Scientist: The target is a secretion system C-terminal sorting domain-containing protein from Haliscomenobacter: MKHILLYLTLVLFIIPKAIGQTSAKTGNWYALAEADRGTIIEVFPNPTTTHISLTDVQGVQKVVVFNLAGRQMKAFEDIAPDKKFYVGDLPRGIYLVRIMGDKNKVLTTKKISKQ

The starting minibinder is: ESLLEALEEYLRELRRLIEEEGLTPEELAEGLGMPHPFLQPPEDASEEERRRARELAERIRRRAEELKREYDPEEMVERFLEFLEREIERRRRQ

Co-folded model of the target and the binder:
Amino acid sequence: MKHILLYLTLVLFIIPKAIGQTSAKTGNWYALAEADRGTIIEVFPNPTTTHISLTDVQGVQKVVVFNLAGRQMKAFEDIAPDKKFYVGDLPRGIYLVRIMGDKNKVLTTKKISKQ
Amino acid sequence: ESLLEALEEYLRELRRLIEEEGLTPEELAEGLGMPHPFLQPPEDASEEERRRARELAERIRRRAEELKREYDPEEMVERFLEFLEREIERRRRQ
Repeated sequence: MKHILLYLTLVLFIIPKAIGQTSAKTGNWYALAEADRGTIIEVFPNPTTTHISLTDVQGVQKVVVFNLAGRQMKAFEDIAPDKKFYVGDLPRGIYLVRIMGDKNKVLTTKKISKQ
Repeated sequence: ESLLEALEEYLRELRRLIEEEGLTPEELAEGLGMPHPFLQPPEDASEEERRRARELAERIRRRAEELKREYDPEEMVERFLEFLEREIERRRRQ
């Protein structure tokens, strides 16, 4: 009984990746869409004053902080469990934290408030 | 066609930020004049592709600035999303 549910779940994950035509030359415009790894990566604390961290770093290769205008403000590549990423030098405001995996694939983007 | 895909992804990400991350109309209005990184061409893009991306980004920025002057943030965002949808449809028909 439970194995049938597992098989149905696996079949549903065999989704054809027929997302519009994507070439390797368009890597910077966006990564090919993958199923979200779930919604378990959170950024904390939020609001923050000095540092942010991730609840889960598995598969994360890069964290990039953008202001709302789309300007890259910070980029962090030394990703480790319990790592704190310094943002205390950023002006107060709302920022988008882009969490990226291998080959600049975007895993998720989170909104934070810097106070 | 790659600009079309980038524009579709840009619209999809904006909707996700509103629906899932709770980005408010006021926060969106602050940023809508500047194209998100999804519209930046890749490093190996041709000169023509770069020119087309810049032209599209400039048109998007101008429209956002027009809407910001004429409407409150909620209505401005709604009209901006409609503008992106129309631009996507136009490009799909070409």

Where do they meet?

Colleague: On target strands bearing hydrophobic F66, I94 and L96 and basic R98, K110 and K111, and on loops bearing W29, Y30 and L68. The binder uses its first two helices and adjoining loops. Every structure and outcome here is a computed prediction, with nothing measured.

Scientist: Tighter or looser binding after E5→M/G31→D?

Colleague: Looser, by prediction, with no reliable pose. Binder E5 in helix 1 only grazes the target, while G31 in helix 2 brushes target L68 and A69. Aspartate may be unwelcome beside those nonpolar residues.

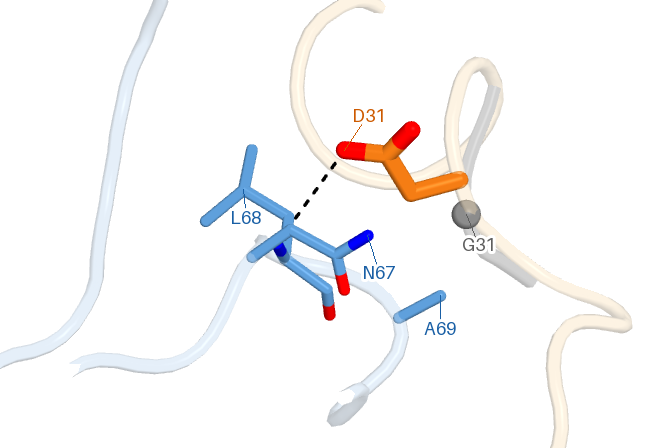
G31→D near target N67, L68 and A69, with the old side chain gray, the new orange and the target blue. In every panel, a dashed line is a polar contact in that particular model; the description keeps to bonds found in a majority of the models.

Scientist: How would binding shift with E1→P/E5→D/E21→D/G31→P?

Colleague: It would likely weaken. Binder E21 in helix 1 forms a salt bridge with target K110 and hydrogen-bonds to the backbone of K111. The variant cannot be placed confidently; shortening that acid or putting proline in helix 2 could contribute.

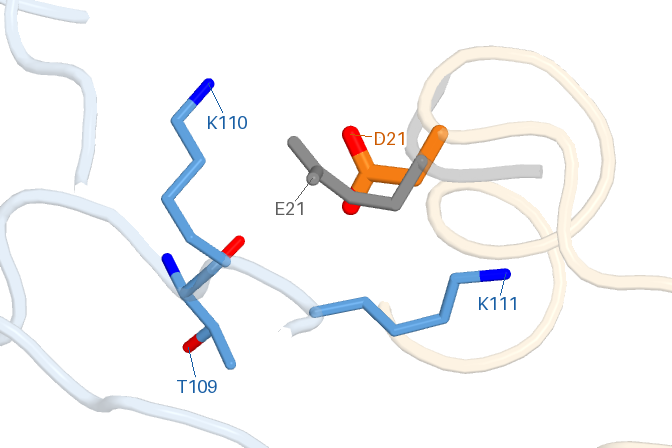
E21→D laid onto the earlier pose, beside target T109, K110 and K111.

Scientist: Could E13→V/E27→R give a tighter hold?

Colleague: No, a looser hold is predicted, without a settled pose. Valine cannot make binder E13's hydrogen bond to target T109. In helix 2, E27 pairs with target K111, which arginine might repel.

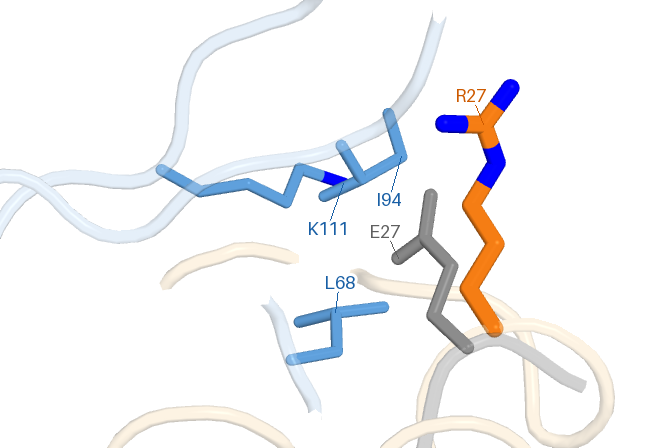
E27→R laid onto the earlier pose, beside target L68, I94 and K111.

Scientist: Would ordering A6→M/E9→K/E27→M/D44→F give me a better binder?

Colleague: No, a worse one is expected, and its placement is uncertain. Binder A6 rests against target W29, where methionine may crowd, and M27 cannot form the salt bridge to target K111. Binder E9 and D44 have no steady contacts to lose.

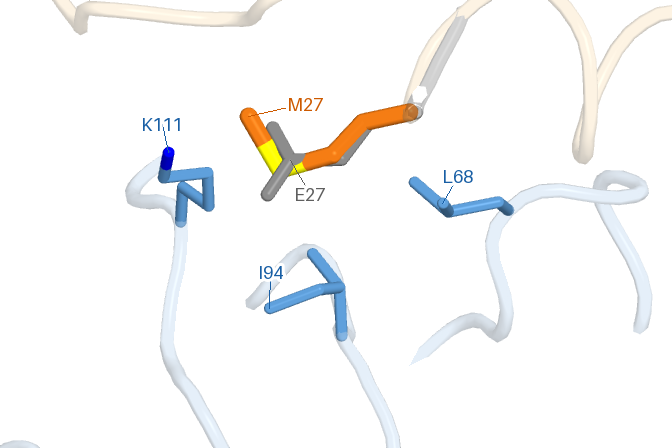
E27→M laid onto the earlier pose, near target L68, I94 and K111.

Scientist: Tighter or looser after E5→I/L17→F?

Colleague: Predicted looser, with no dependable pose. Binder L17 in helix 1 sits against target L96, and a rigid ring may fit poorly there, though the edit at 5 could also matter.

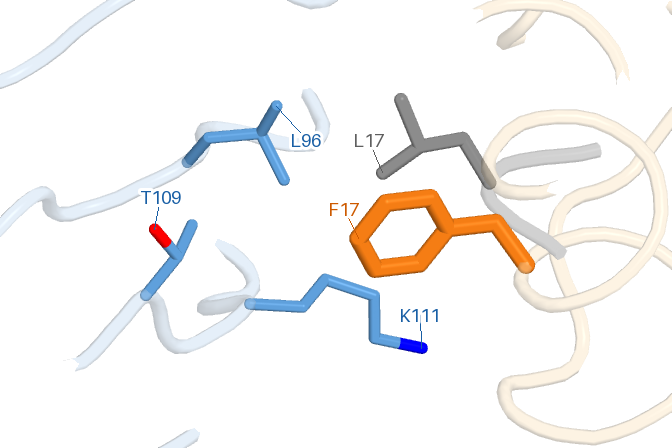
L17→F beside target L96, T109 and K111.

Scientist: How would binding shift with L32→G/H36→D/P37→F/L39→F?

Colleague: It is predicted to strengthen greatly, so this becomes the best design so far. All the edits lie in the loop after helix 2. Binder P37 touches target F66 and G70, whereas F37 spreads across F66, L96, R98 and T109, its backbone hydrogen-bonding to R98. Binder D36 gives up histidine's bond to that arginine, and G32 and F39 make no steady contact. The pose shifts, with binder M34 replacing L17 against target L96. The F37 ring covering hydrophobic surface plausibly helps, but this variant does not isolate it.

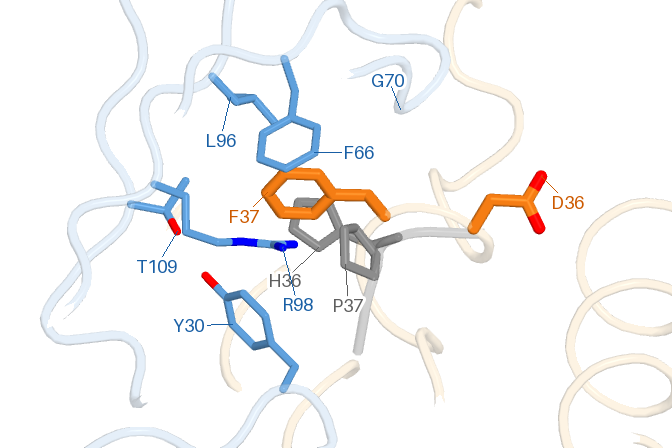
P37→F/H36→D with target Y30, F66, G70, L96, R98 and T109.

Scientist: Building on that, could E13→D/F38→R tighten the hold?

Colleague: No, the modelled hold is far looser. Binder E13 and F38 both lean on target Y30. The variant adopts a different pose, where D13 only skims the target and R38 meets target F66. Leaving the tyrosine uncovered may be the cost.

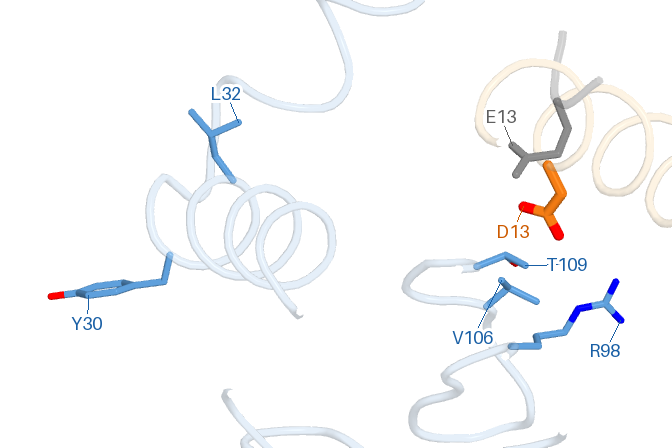
E13→D with target Y30, L32, R98, V106 and T109.

Scientist: Would E21→D/E27→D/F37→V/P42→E give me a better binder?

Colleague: No, a worse one is predicted, in a different pose. Binder D21 keeps the salt bridge to target K110, but D27 loses the one to K111. Binder V37 no longer reaches target T109, and loop position 42 leaves target W29. Any of these losses could count.

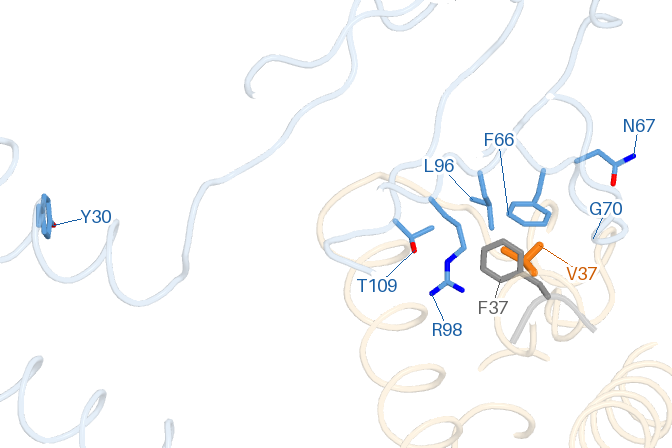
F37→V among target Y30, F66, L96, R98 and T109.

Scientist: Tighter or looser after E1→M/E21→D/E27→D/P42→D?

Colleague: Far looser, as computed. The pose shifts, and binder D21 again holds target K110. Binder D27 still touches target I94 but loses L68 and the K111 salt bridge, suggesting aspartate is too short. Binder D42 gives up proline's packing against target W29.

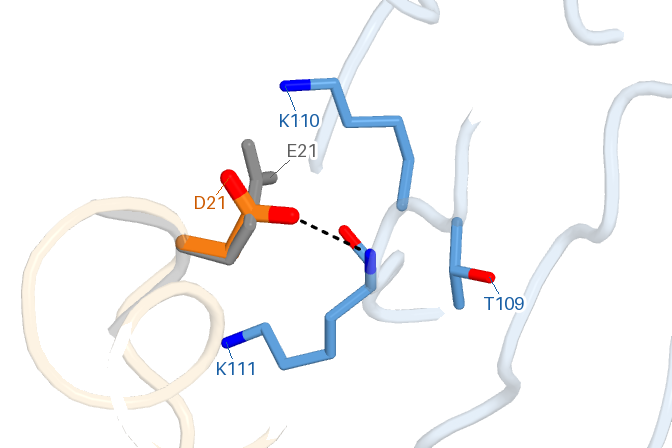
E21→D near target T109, K110 and K111, with the old binder laid onto the new pose.

Scientist: How would binding shift with L17→S/G31→L?

Colleague: It would likely weaken sharply, leaving no trustworthy pose. Binder L17 and G31 only brush target T109 and L68, respectively, so the contacts do not explain a drop this large.

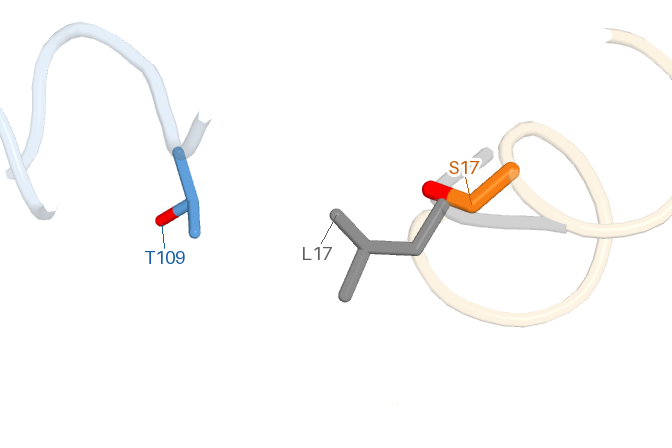
L17→S laid onto the earlier pose, beside target T109.

Scientist: Could E9→L/L28→I give a tighter hold?

Colleague: Yes, a tighter hold is predicted, and both edits carry forward into the best design so far. Binder position 9 in helix 1 grazes target Y30 and L32 before and after, while 28 in helix 2 has no steady contact. Leucine may suit those neighbours better than a charge does. The effect could also be indirect: the pose shifts, binder E30 settles against target L68, and binder R16 is no longer close to the like charge of target K110.

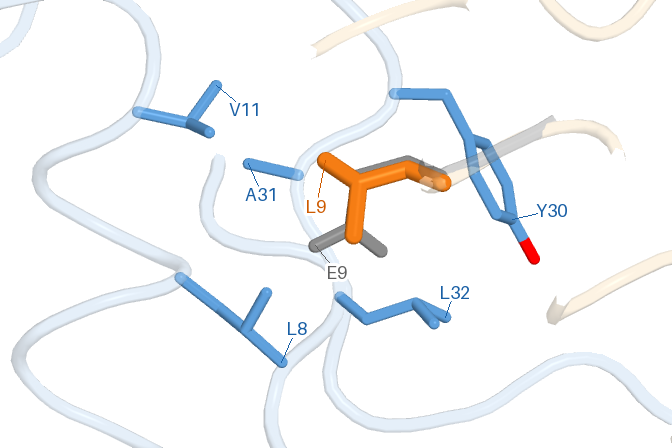
E9→L near target Y30, A31 and L32, with the old binder laid onto the new pose.

Scientist: Would adding E21→F/G22→N/E27→Q/E43→Q give me a better binder?

Colleague: No, a far worse one is expected, with no clear placement. It removes the acids that pair with target K110 and K111. It also replaces binder G22, whose backbone bonds to target K111 and may need glycine's flexibility.

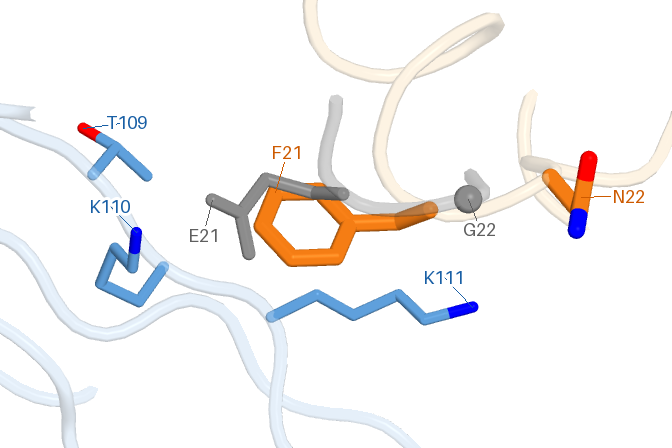
E21→F/G22→N laid onto the earlier pose, beside target T109, K110 and K111.

Scientist: Tighter or looser after F37→W/E49→R?

Colleague: Looser in the prediction. Binder W37 keeps target F66, L96 and the backbone bond to R98, but trades packing against Y30, R98 and T109 for G70 as the pose shifts. Tryptophan may be too bulky to sit as phenylalanine does. Binder R49 in helix 3 gains packing against target W29, apparently without compensating.

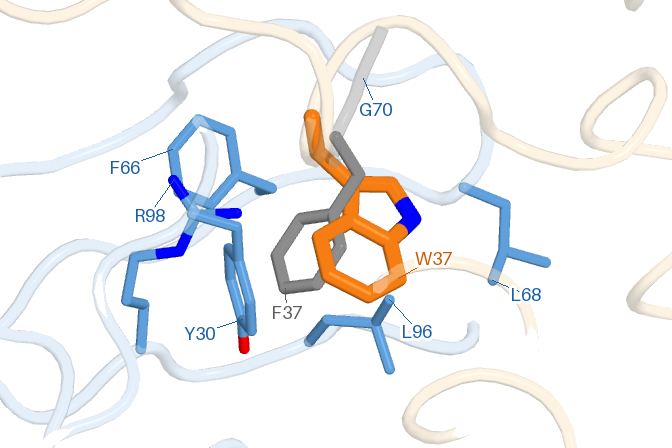
F37→W near target Y30, F66, G70, L96 and R98, with the old binder laid onto the new pose.

Scientist: How would binding shift with S2→P/F37→P?

Colleague: It would likely weaken a great deal. Binder P37 retreats to target F66 and G70, and in the shifted pose binder Q40 loses its packing against target F66 and hydrogen bond to R98. Binder position 2 has no steady contact either way, which points to the lost ring, although proline could also affect helix 1.

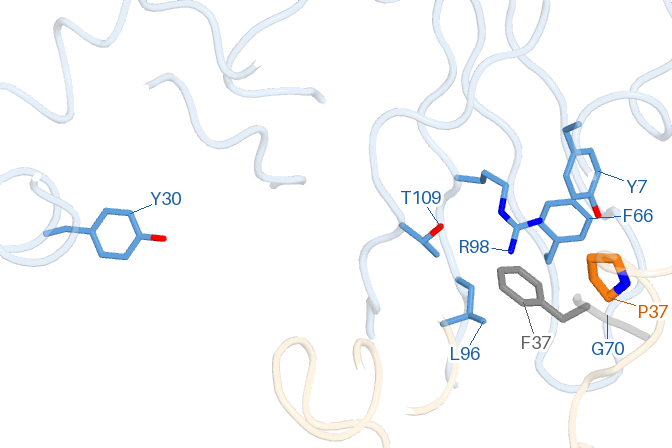
F37→P among target Y30, F66, G70, L96, R98 and T109.

Scientist: Could F37→Q/E49→L tighten the hold?

Colleague: No, the computed hold is looser. Binder Q37 touches target F66 and G70, bonds to the N67 backbone and keeps its own backbone bond to R98, while binder L49 meets target W29. However, position 37 leaves target L96, and binder positions 13, 37 and 38 all lose target Y30. A new polar bond seems a poor substitute for broad packing.

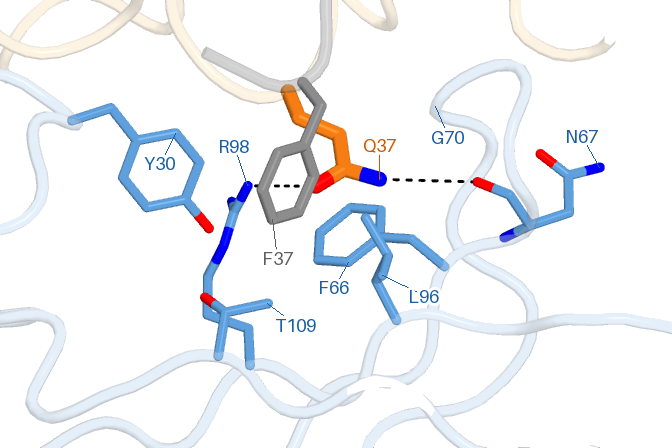
F37→Q among target Y30, F66, N67, G70, L96 and R98.

Scientist: Would ordering E21→D/Q40→S/P42→Y/D44→H give me a better binder?

Colleague: No, it is predicted to be worse. Binder D21 preserves glutamate's contacts, so suspicion falls on the loop. There the short S40 loses its grip on target F66 and R98, and Y42 lies against target N28 instead of T26, G27 and W29. The shifted pose also brings binder R16 back near target K110.

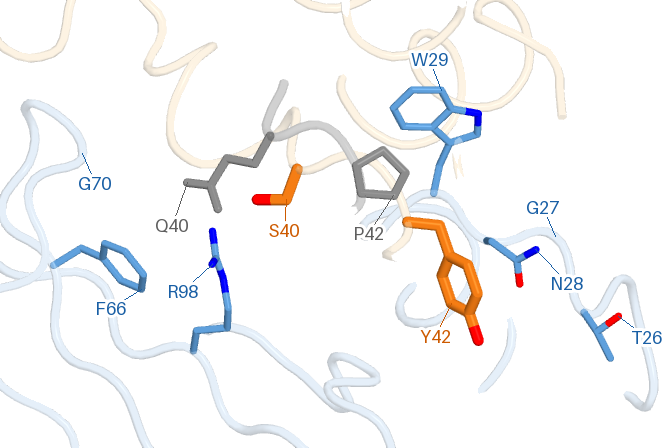
P42→Y/Q40→S with target T26, G27, N28, W29, F66 and R98.

Scientist: Tighter or looser after L23→M/M34→E/P42→D/Y71→M?

Colleague: Much looser is the prediction, with no reliable pose. Aspartate replaces the binder proline nestled against target T26, G27 and W29, and E34 puts a charge where methionine skims target L68 and L96. Either acid may suit its surroundings poorly. Binder L23 and Y71 have little or no contact to lose.

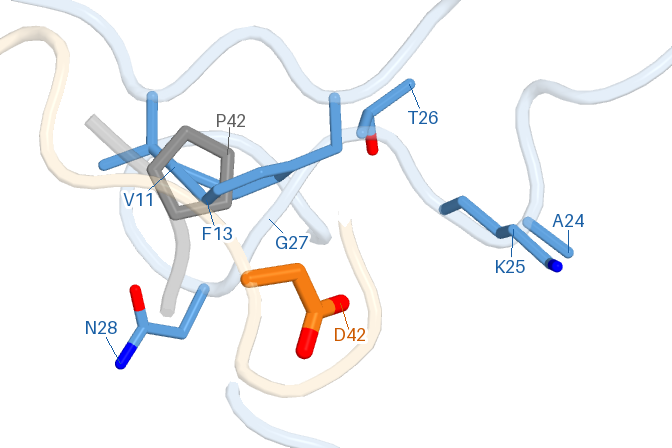
P42→D near target K25, T26, G27 and N28.

Scientist: How would binding shift with E13→Q/L17→D/F38→V/E43→Q?

Colleague: It would likely weaken severely, and the pose is unresolved. Binder E13 and F38 rest on target Y30, and binder L17 on target T109. Valine may cover the tyrosine less well, and aspartate could destabilize helix 1, but the effects cannot be separated.

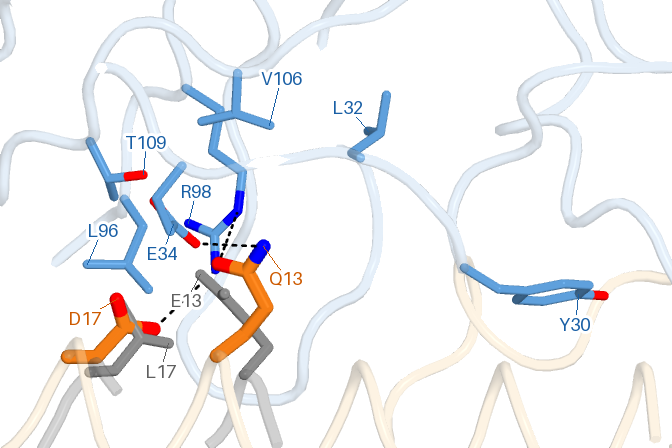
E13→Q/L17→D with target Y30, L32, L96, R98 and T109.

Scientist: Which design is best overall?

Colleague: The one carrying E9→L/L28→I/L32→G/H36→D/P37→F/L39→F, predicted to bind far better than the start, with a confidently modelled interface: ESLLEALELYLRELRRLIEEEGLTPEEIAEGGGMPDFFFQPPEDASEEERRRARELAERIRRRAEELKREYDPEEMVERFLEFLEREIERRRRQ

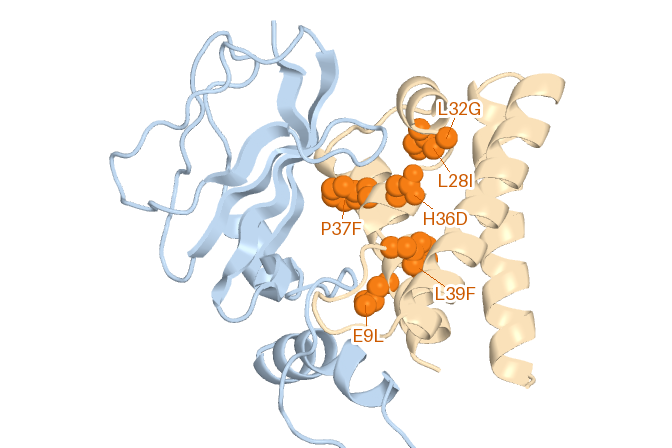
The final complex, with the target pale blue, the binder pale orange and side chains that differ from the start as orange spheres.

Scientist: What does this target want from a binder?

Colleague: The predictions favor phenylalanine at binder position 37, covering target Y30, F66, L96, R98 and T109, with binder Q40 also reaching F66 and R98. They favor acids at binder 21 and 27 facing target K110 and K111, supported by the backbone of binder G22. Aspartate can keep the salt bridge at 21, but 27 seems to need glutamate's length. Target W29 is best surrounded by nonpolar binder residues, namely L3, A6, P41, P42 and A53, and target Y30 by binder E13 and F38.

Variants fare worse when they replace F37 with valine, tryptophan, proline or glutamine, neutralize or reverse the charge at 27, or give up L17, F38 or P42. Because the edits come in groups, each of these preferences remains an inference.